The target is glucosyltransferase-SI from Streptococcus mutans, an enzyme that builds the sticky glucans of dental plaque from sucrose. The sequence used here may represent a single domain of it: PNSGNEVRNRFVRNSKGDWFLFDHNGIAVTGARVVNGQRLYFKSNGVQAKGELITERKGRIKYYDPNSGNEVR

The binder is a nanobody (VHH) of 120 residues, which starts as: QVQLQESGGGLVQAGGSLRLSCAASGSTLRVIYSGWYRQAPGKQRELLASILSNGGTDYADSVKDRFTISRDNAKNTVYLQINSLKPEDTAVYYCNSLLMDSSGDVPNYWGQGTQVTVSS

The predicted pose of the binder on its target:
């Protein structure tokens, strides 16, 4: 693998249409993550939040766009 | 070549239980995500339960008090325990697994399915 490790993470979709992000070791990303400049969120079950309000650490509530999954700021 | 083989289906009376198995063979690749789905005639395939490599699980609301997904990493096998079965659980049950290959790709594999038939 090369040294640009964020580009080696893999977006994967299950048959239901949920999106996941897996690192090189096959571990699902959870929590808030910046990917290619986009602020995304992955729930504790690994599923990317889309069209959802998420209560993050410190109690902050954020909304993630139903199409792109980007944090709406 | 990776193959997924389901087993454990069959005919069971309402209220009974079955344990479905999904064994991955033909690869040393790590199974990073597995899901159990079912499809009844004329209906869309639905996700019932999923399990991540770290042990994290998720369940459809319709089954979460009756079904349990688990995994045995040493045997590269995922299980679905299905309890308190009802006639409406009659379906073909499929396992789906994502494996990470040496190039970092995540190919998607399906088993051929195992029939569960619940009689009243």
């Amino acid at each position: 693998p090369n040294s640009g490790n964020e580009v080696r993470n893999r977006f994967v979709r299950n048959s239901k249409g949920d999106w996941f992000l897996f690192d090189h070791n096959g571990i699902a990303v959870t929590g808030a993550r910046v990917v290619n400049g986009q602020r995304l969120y992955f729930k504790s079950n690994g599923v990317q939040a889309k069209g959802e309000l998420i209560t993050e650490r410190k109690g902050r509530i954020k909304y993630y766009d139903p199409n792109s999954g980007n944090e709406v700021r | 070549q990776v193959q997924l083989q389901e087993s454990g289906g069959g005919l069971v009376q309402a209220g009974g239980s079955l344990r479905l198995s999904c064994a991955a063979s033909g690869s040393t690749l790590r199974v990073i995500y597995s899901g159990w789905y079912r499809q009844a005639p004329g209906k869309q395939r639905e996700l019932l339960a999923s399990i991540l490599s770290n042990g994290g699980t998720d369940y459809a609301d319709s089954v979460k008090d009756r079904f349990t997904i688990s995994r045995d990493n040493a045997k590269n096998t995922v299980y679905l325990q299905i309890n308190s079965l009802k006639p409406e659980d009659t379906a073909v049950y499929y396992c789906n697994s994502l494996l990470m290959d040496s190039s970092g790709d995540v190919p998607n594999y399906w088993g051929q399915g195992t029939q569960v038939t619940v009689s009243s």

The site on the target combines strand residues, including Arg10, Val12, Asn14, Phe20 and Phe22, with loops at Ser15 and Lys16, Asp23 to Ala28, and Ser44 to Gly46. Numbering runs sequentially along each chain and follows no antibody scheme. None of these nanobodies has been made or assayed, and all structures and outcomes are computed.

At the outset, the binder's CDR1 and CDR2 lie against the target's two phenylalanines and nearby loops, CDR3 reaches target Arg10 and Val12, and framework residues meet target Ser15 and Lys16. Each step applies a few swaps to the current lead, the best binder up to that point.

The first step puts lysine in place of Ser53 and asparagine in place of Gly56, both in CDR2. Ser53 hydrogen-bonds to the backbone of target Gly26, while Gly56 has no lasting contact. In a word, the predicted result is better, and both swaps carry forward. Lys53 bonds to the backbone of target Asn25 and lies against Ile27, Asn56 bonds to the backbone of target Ser44, and binder Asn96 gains a bond to target Ser15. The longer side chains probably let CDR2 hold both neighboring loops, though neither swap can take the credit alone.

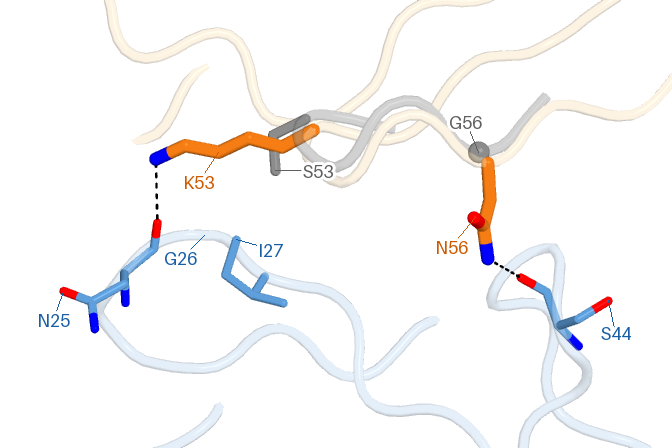
Lysine in place of Ser53 and asparagine in place of Gly56 near target Asn25, Ile27 and Ser44, with old side chains gray, new ones orange and target residues blue. Only one of the repeated predictions is pictured each time, with dashes for its possible hydrogen bonds; some don't hold up in repeat predictions, and the text doesn't count them.

Next come proline in place of Ile32, leucine in place of Tyr33 and isoleucine in place of Lys53. In CDR1, Ile32 rests on target Phe22 and Gly26, and Tyr33 touches target Phe20 and bonds to Asn14. Lys53 holds target Asn25 and Ile27. Carrying these swaps, the modelled complex appears far less stable than the current lead. No reliable binding arrangement emerges. Proline may distort CDR1, and leucine offers neither tyrosine's ring nor its hydroxyl.

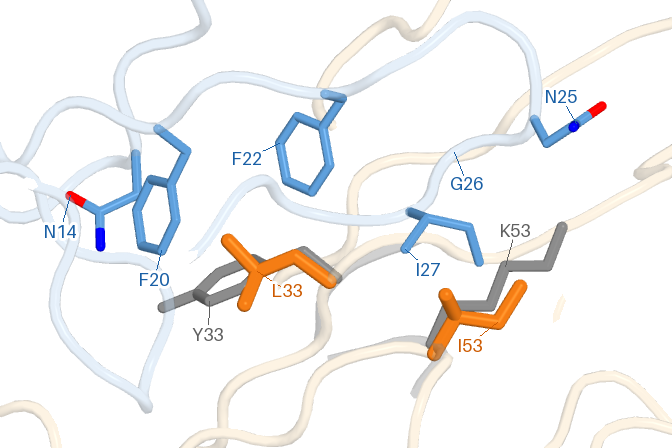
Leucine in place of Tyr33 and isoleucine in place of Lys53, with target Asn14, Phe20, Asn25 and Ile27.

In CDR2, serine goes in place of Leu52 and glutamate in place of Asp58. Leu52 covers target Phe20, Phe22, Ala28 and Asn45, and Asp58 hydrogen-bonds to that same asparagine. The predicted binding verdict: much worsened. The binder cannot be placed with confidence. A small polar serine would plausibly leave the hydrophobic patch uncovered, although the longer acid may contribute.

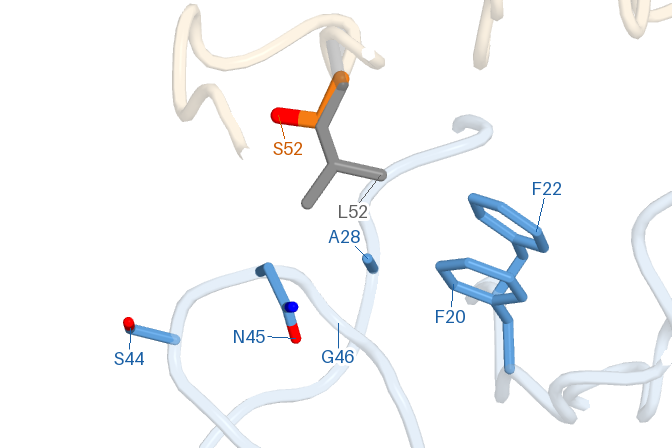
Serine in place of Leu52, with target Phe20, Phe22, Ala28 and Asn45.

A CDR3 step tries tyrosine in place of Leu99, which has no regular target contact, and lysine in place of Asn108, which grazes target Ser15. Summed up briefly, the prediction is far worse. The binding geometry becomes uncertain, and the sparse original contacts do not explain why. A change in the loop's shape is one possibility.

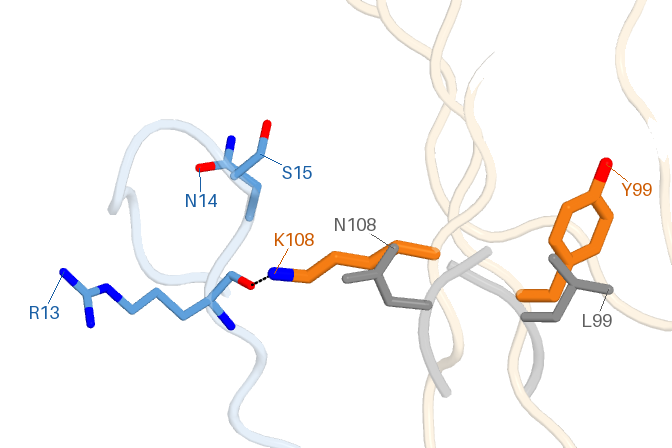
Tyrosine in place of Leu99 and lysine in place of Asn108, with target Arg13, Asn14 and Ser15.

The following step places glycine in place of Arg30, arginine in place of Tyr33 and alanine in place of Gly104. In the current lead, Arg30 of CDR1 bonds to the backbone of target His24, Tyr33 meets target Asn14 and Phe20, and the backbone of Gly104 in CDR3 bonds to target Arg10. With these swaps, the complex is predicted to be much less stable. It yields no trustworthy contacts. Arginine may be a poor substitute for a ring beside target Phe20, and alanine may restrict a turn that glycine allows.

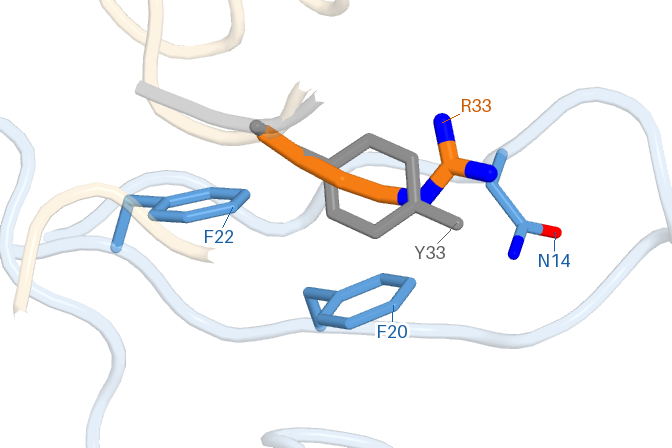
Arginine in place of Tyr33, with target Asn14, Phe20 and Phe22.

Then come serine in place of Thr28, glycine in place of Ser103 and aspartate in place of Asn108. Thr28 in CDR1 makes no consistent contact, while in CDR3 Ser103 brushes target Arg10 and Asn108 brushes target Ser15. The computed verdict on binding: improved, so this becomes the current lead.

Asp108 now sits against target Ser15 and hydrogen-bonds to both its backbone and its side chain, while the other swapped positions gain nothing. A carboxylate can accept bonds from an amide NH and a hydroxyl together, making Asp108 a plausible contributor, though it is not tested alone. Binder Leu98 also gains contact with target Asn14 and Phe20, and binder Leu52 with target Gly46. Meanwhile, binder Tyr33 lets go of target Asn14, and binder Arg30 of target His24.

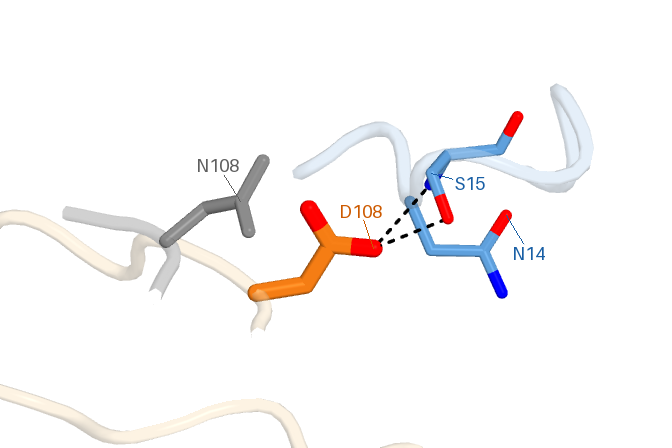
Aspartate in place of Asn108, with target Asn14 and Ser15.

Back in CDR1, phenylalanine goes in place of Ile32, which touches target Phe22 and Gly26, and aspartate in place of Tyr33, which touches target Phe20. In short, the expected outcome is far worse. The model finds no dependable fit. A charge beside a phenyl ring is probably costly, and the bulkier residue at binder position 32 may crowd the surface.

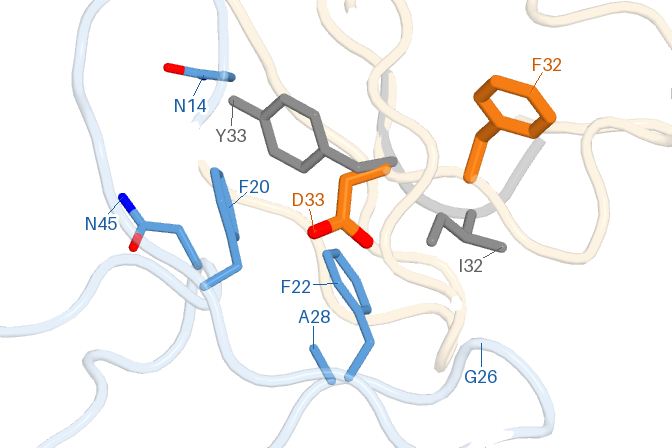
Phenylalanine in place of Ile32 and aspartate in place of Tyr33, with target Phe20, Phe22 and Gly26.

Another step pairs leucine in place of Lys53 with threonine in place of Asp108. Lys53 bonds to the backbone of target Asn25 and lies along Gly26 and Ile27, while Asp108 grips target Ser15. Carrying this pair, the computed complex appears less stable than the current lead. Leu53 keeps the nonpolar contacts without the bond, Thr108 has no lasting contact, and binder Leu98 withdraws from target Asn14 and Phe20. Binder Tyr33 regains target Asn14, which apparently does not repay those losses.

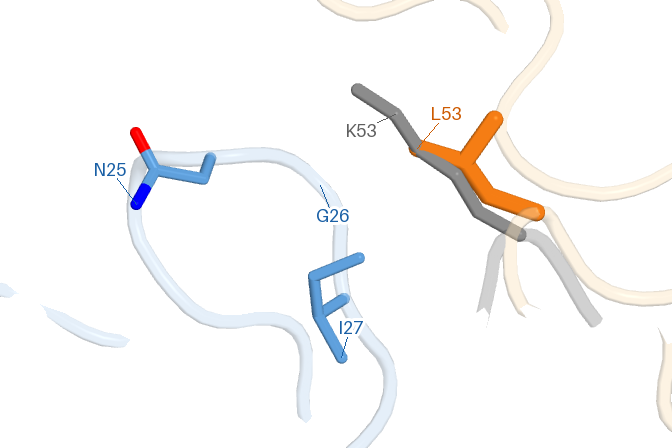
Leucine in place of Lys53, with target Asn25, Gly26 and Ile27.

The next swaps are tryptophan in place of Ile32, glutamine in place of Ser50 and histidine in place of Leu52. Ile32 meets target Phe22 and Gly26, Ser50 in CDR2 skims target Asn45, and Leu52 fits against target Ala28, Asn45 and Gly46. The verdict on predicted binding: sharply worsened. No convincing complex forms. All three replacements are bulkier, so crowding is a reasonable guess.

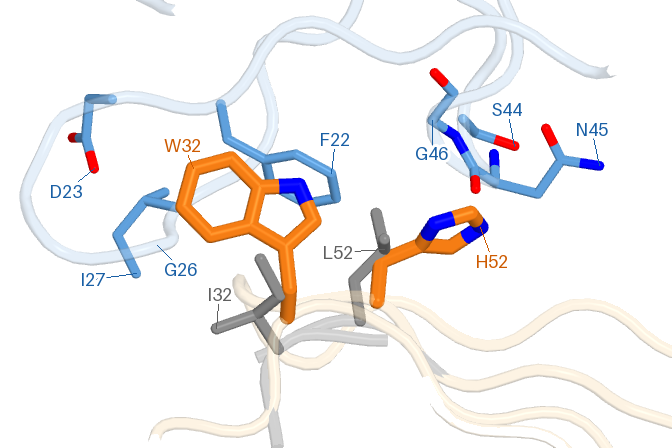
Tryptophan in place of Ile32 and histidine in place of Leu52, with target Phe22, Gly26, Asn45 and Gly46.

Glutamate in place of Ile32 and glycine in place of Tyr33 come together with serine in place of Gly103. The CDR1 pair covers target Phe20, Phe22 and Gly26, whereas Gly103 only just reaches target Arg10. Put simply, the forecast is far worse. The binder's position is left unresolved, probably because a charge and a missing side chain strip the nonpolar cover from the target's rings.

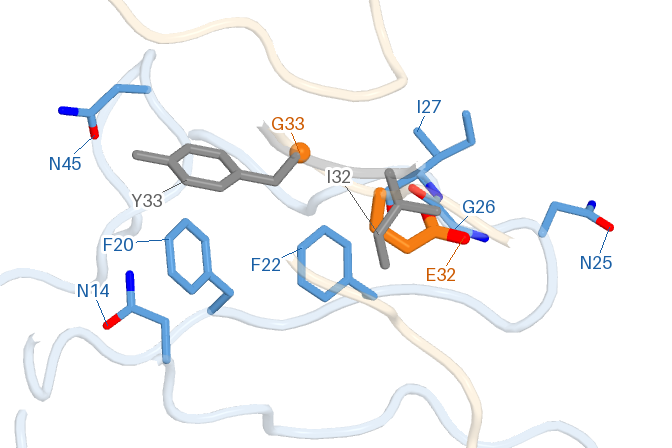
Glutamate in place of Ile32 and glycine in place of Tyr33, with target Phe20, Phe22 and Gly26.

A further step puts asparagine in place of Asp58, tyrosine in place of Met100 and glutamate in place of Asp108. The aspartates bond to target Asn45 and Ser15 respectively, and Met100 in CDR3 rests on target Gly26. So altered, the complex is expected to be less stable than the current lead. Tyr100 spreads over target Arg10, His24 and Gly26, but Asn58 and Glu108 touch their partners without hydrogen-bonding. The ring's wider reach seems not to compensate for the lost bonds.

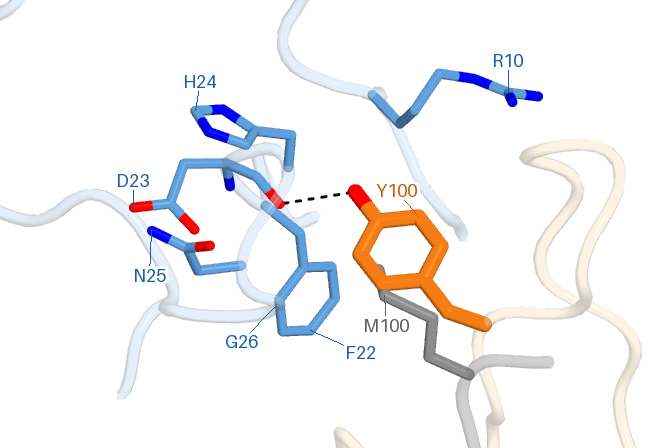
Tyrosine in place of Met100, with target Arg10, His24 and Gly26.

Next are proline in place of Val31, leucine in place of Tyr33 and leucine in place of Asp105. Val31 in CDR1 has no persistent contact, Tyr33 leans on target Phe20, and Asp105 in CDR3 forms a salt bridge with target Arg10. The modelled binding verdict: greatly worsened. There is no credible structure to inspect. Losing the ring, losing the charge pair or constraining CDR1 could each be responsible.

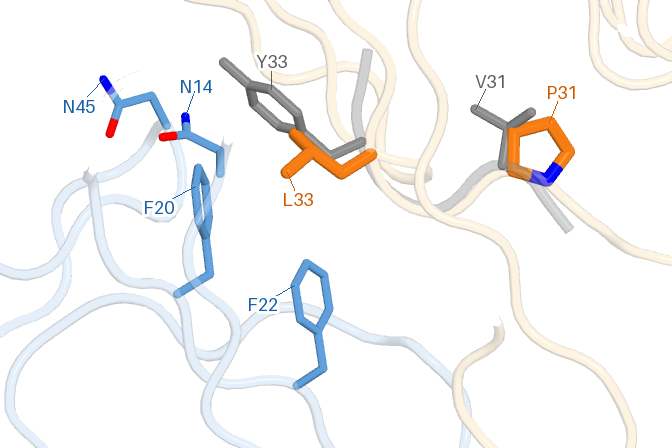
Proline in place of Val31 and leucine in place of Tyr33, with target Asn14, Phe20 and Phe22.

The binder then takes lysine in place of Arg30, methionine in place of Leu98 and glycine in place of Asp108. Arg30 here bonds to the backbone of target Asn25, Leu98 in CDR3 spans target Val12, Asn14, Phe20 and Phe22, and Asp108 holds target Ser15. One word for the prediction would be worse. Lys30 and Gly108 make no sustained contact, Met98 misses both phenylalanines, and binder Trp110 loses its bond to target Ser15. Branched leucine may fill this surface better than methionine, but the lost polar contacts could matter as much.

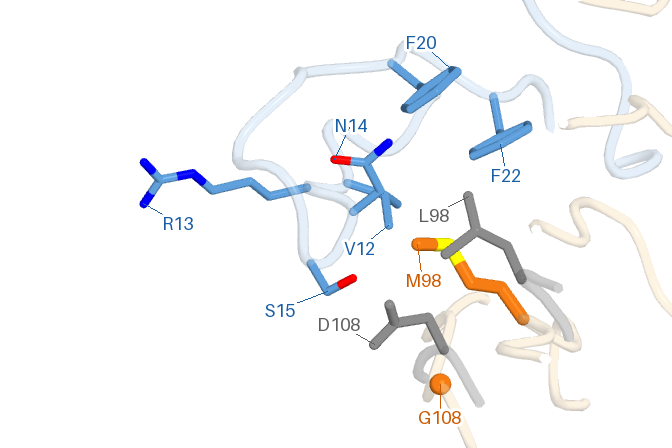
Methionine in place of Leu98 and glycine in place of Asp108, with target Val12, Ser15, Phe20 and Phe22.

Tyrosine in place of Arg30 and glutamine in place of Asp108 again alter the residues bonded to target Asn25 and Ser15. Carrying them, the modelled complex looks less stable than the current lead. Tyr30 finds no regular partner, Gln108 only grazes target Arg13 to Ser15, and binder Leu98 loses target Asn14 and Phe20. A neutral amide seems less suited than a carboxylate to this target loop.

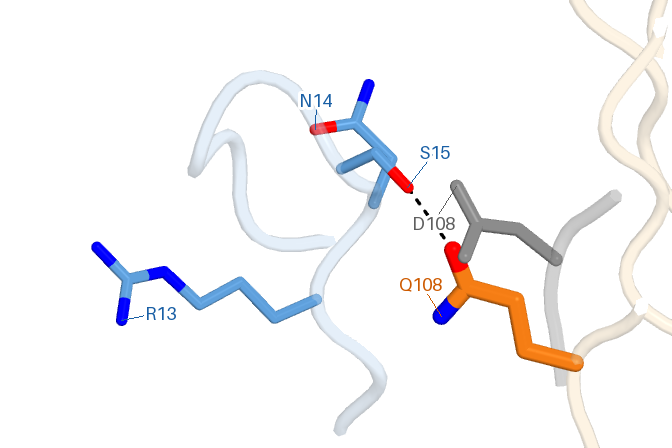
Glutamine in place of Asp108, with target Arg13, Asn14 and Ser15.

The next step brings isoleucine in place of Val31, which has no lasting contact, and serine in place of Gly103, which brushes target Arg10. The predicted verdict on binding: improved. This becomes the current lead, with position 103 back to its starting residue. Ile31 still has no regular partner and Ser103 still only brushes the arginine, so the contacts do not explain the gain.

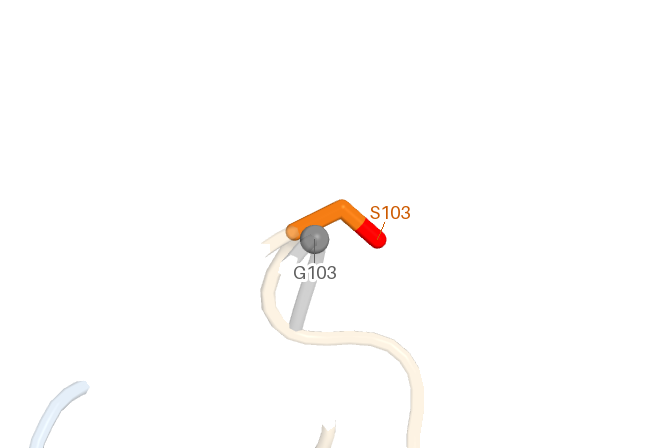
Serine in place of Gly103, with no target residue near enough to draw.

Now methionine goes in place of Ile32 and glutamine in place of Leu98. Ile32 lies on target Phe22 and Gly26, and Leu98 on target Val12, Asn14, Phe20 and Phe22. In brief, the computed result is far worse. The binder settles into no reliable orientation. A polar amide probably suits the hydrophobic strand surface poorly, and flexible methionine may fit less snugly than isoleucine.

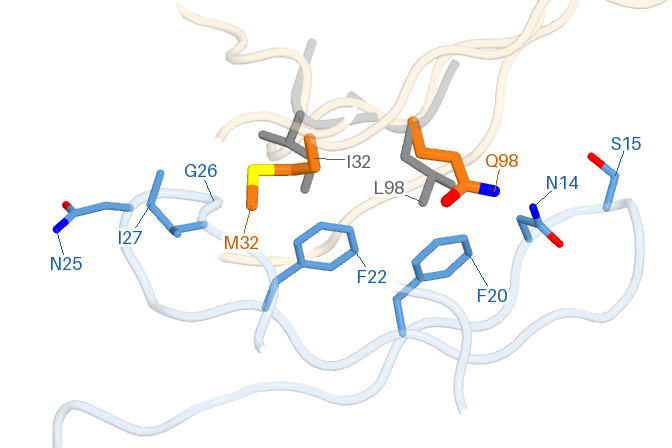
Methionine in place of Ile32 and glutamine in place of Leu98, with target Asn14, Phe20, Phe22 and Gly26.

Another set has asparagine in place of Lys53, isoleucine in place of Val106 and glutamate in place of Asp108. Lys53 follows target Asn25 to Ile27, Val106 in CDR3 touches target Val12, and Asp108 meets target Asn14 and bonds to Ser15. With this set, the predicted complex appears less stable than the current lead.

Glu108 keeps the aspartate's contacts this time, and Ile106 adds target Phe22. Asn53 bonds to the backbone of target Gly26 and Ala28, and binder Asn54 and Asn56 bond to target Thr30. However, Asn56 loses its bond to target Ser44, binder Asp58 its bond to target Asn45, and binder Ile32 its contact with target Gly26. CDR2 seems to trade its hold on one loop for less useful bonds elsewhere.

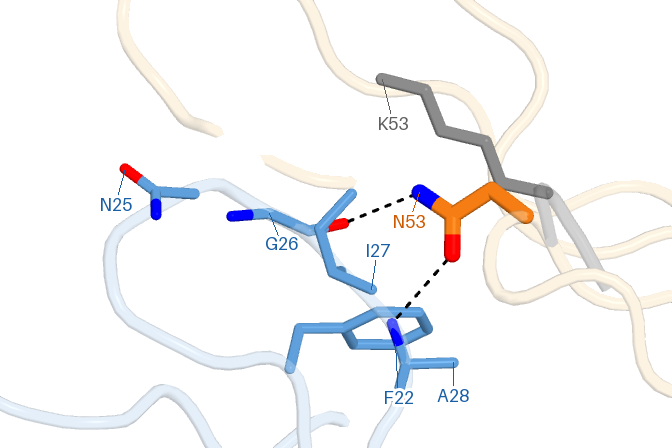
Asparagine in place of Lys53, with target Asn25, Gly26, Ile27 and Ala28.

Glutamine in place of Lys53 and methionine in place of Val106 revisit the contacts with target Asn25 to Ile27 and with target Val12. The computed binding verdict: much worsened. Gln53 keeps the bond to target Asn25 and the contact with Ile27, and Met106 reaches target Val12 and Phe22, but both Gln53 and binder Met100 lose target Gly26. These modest changes do not account for so large a drop.

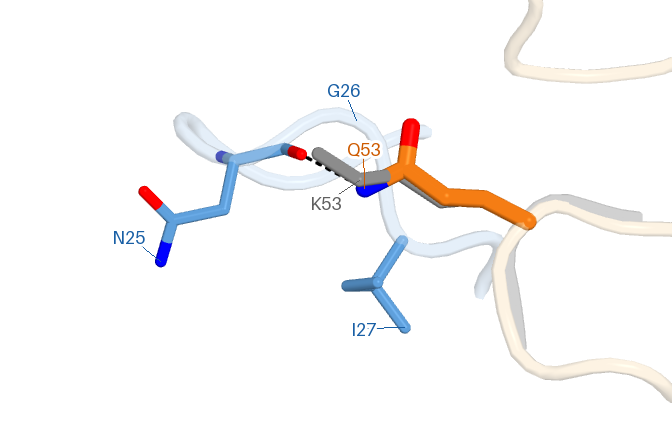
Glutamine in place of Lys53, with target Asn25, Gly26 and Ile27.

The best design overall carries isoleucine in place of Val31, lysine in place of Ser53, asparagine in place of Gly56, serine in place of Thr28 and aspartate in place of Asn108. It is predicted to bind far better than the start, with a confidently modelled interface. Its sequence is: QVQLQESGGGLVQAGGSLRLSCAASGSSLRIIYSGWYRQAPGKQRELLASILKNGNTDYADSVKDRFTISRDNAKNTVYLQINSLKPEDTAVYYCNSLLMDSSGDVPDYWGQGTQVTVSS

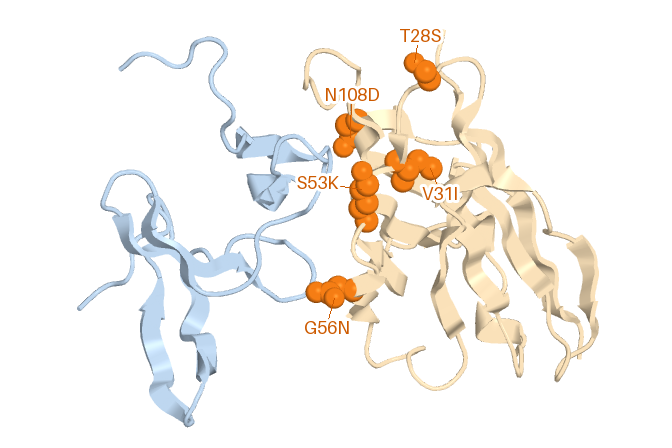
The whole final complex, with the target pale blue, the binder pale orange and side chains that differ from the start as orange spheres.

The predictions favor a binder with a close-fitting hydrophobic center. Ile32, Tyr33 and Leu98 cover the patch around target Phe20 and Phe22, flanked by binder Leu52 against target Ala28 and binder Val106 against target Val12. The favored pattern is an aromatic ring at binder position 33 and branched aliphatic side chains at the others. Every step that alters one of these fares worse in the predictions, although each includes other swaps.

Around that center, the predictions favor polar side chains that reach the target's loops: lysine at binder position 53 for the backbone of target Asn25, asparagine at 56 for the backbone of target Ser44, aspartate at 58 for target Asn45, and aspartate at 108 for target Ser15, where glutamate makes the same bonds only inconsistently. Binder Gly104 and Asp105 hold target Arg10, and framework Tyr37, Leu47 and Trp110 support the loop at target Ser15 and Lys16. The predictions argue against charges, prolines or large size changes in the hydrophobic center, and against giving up the surrounding hydrogen bonds merely to add contact elsewhere.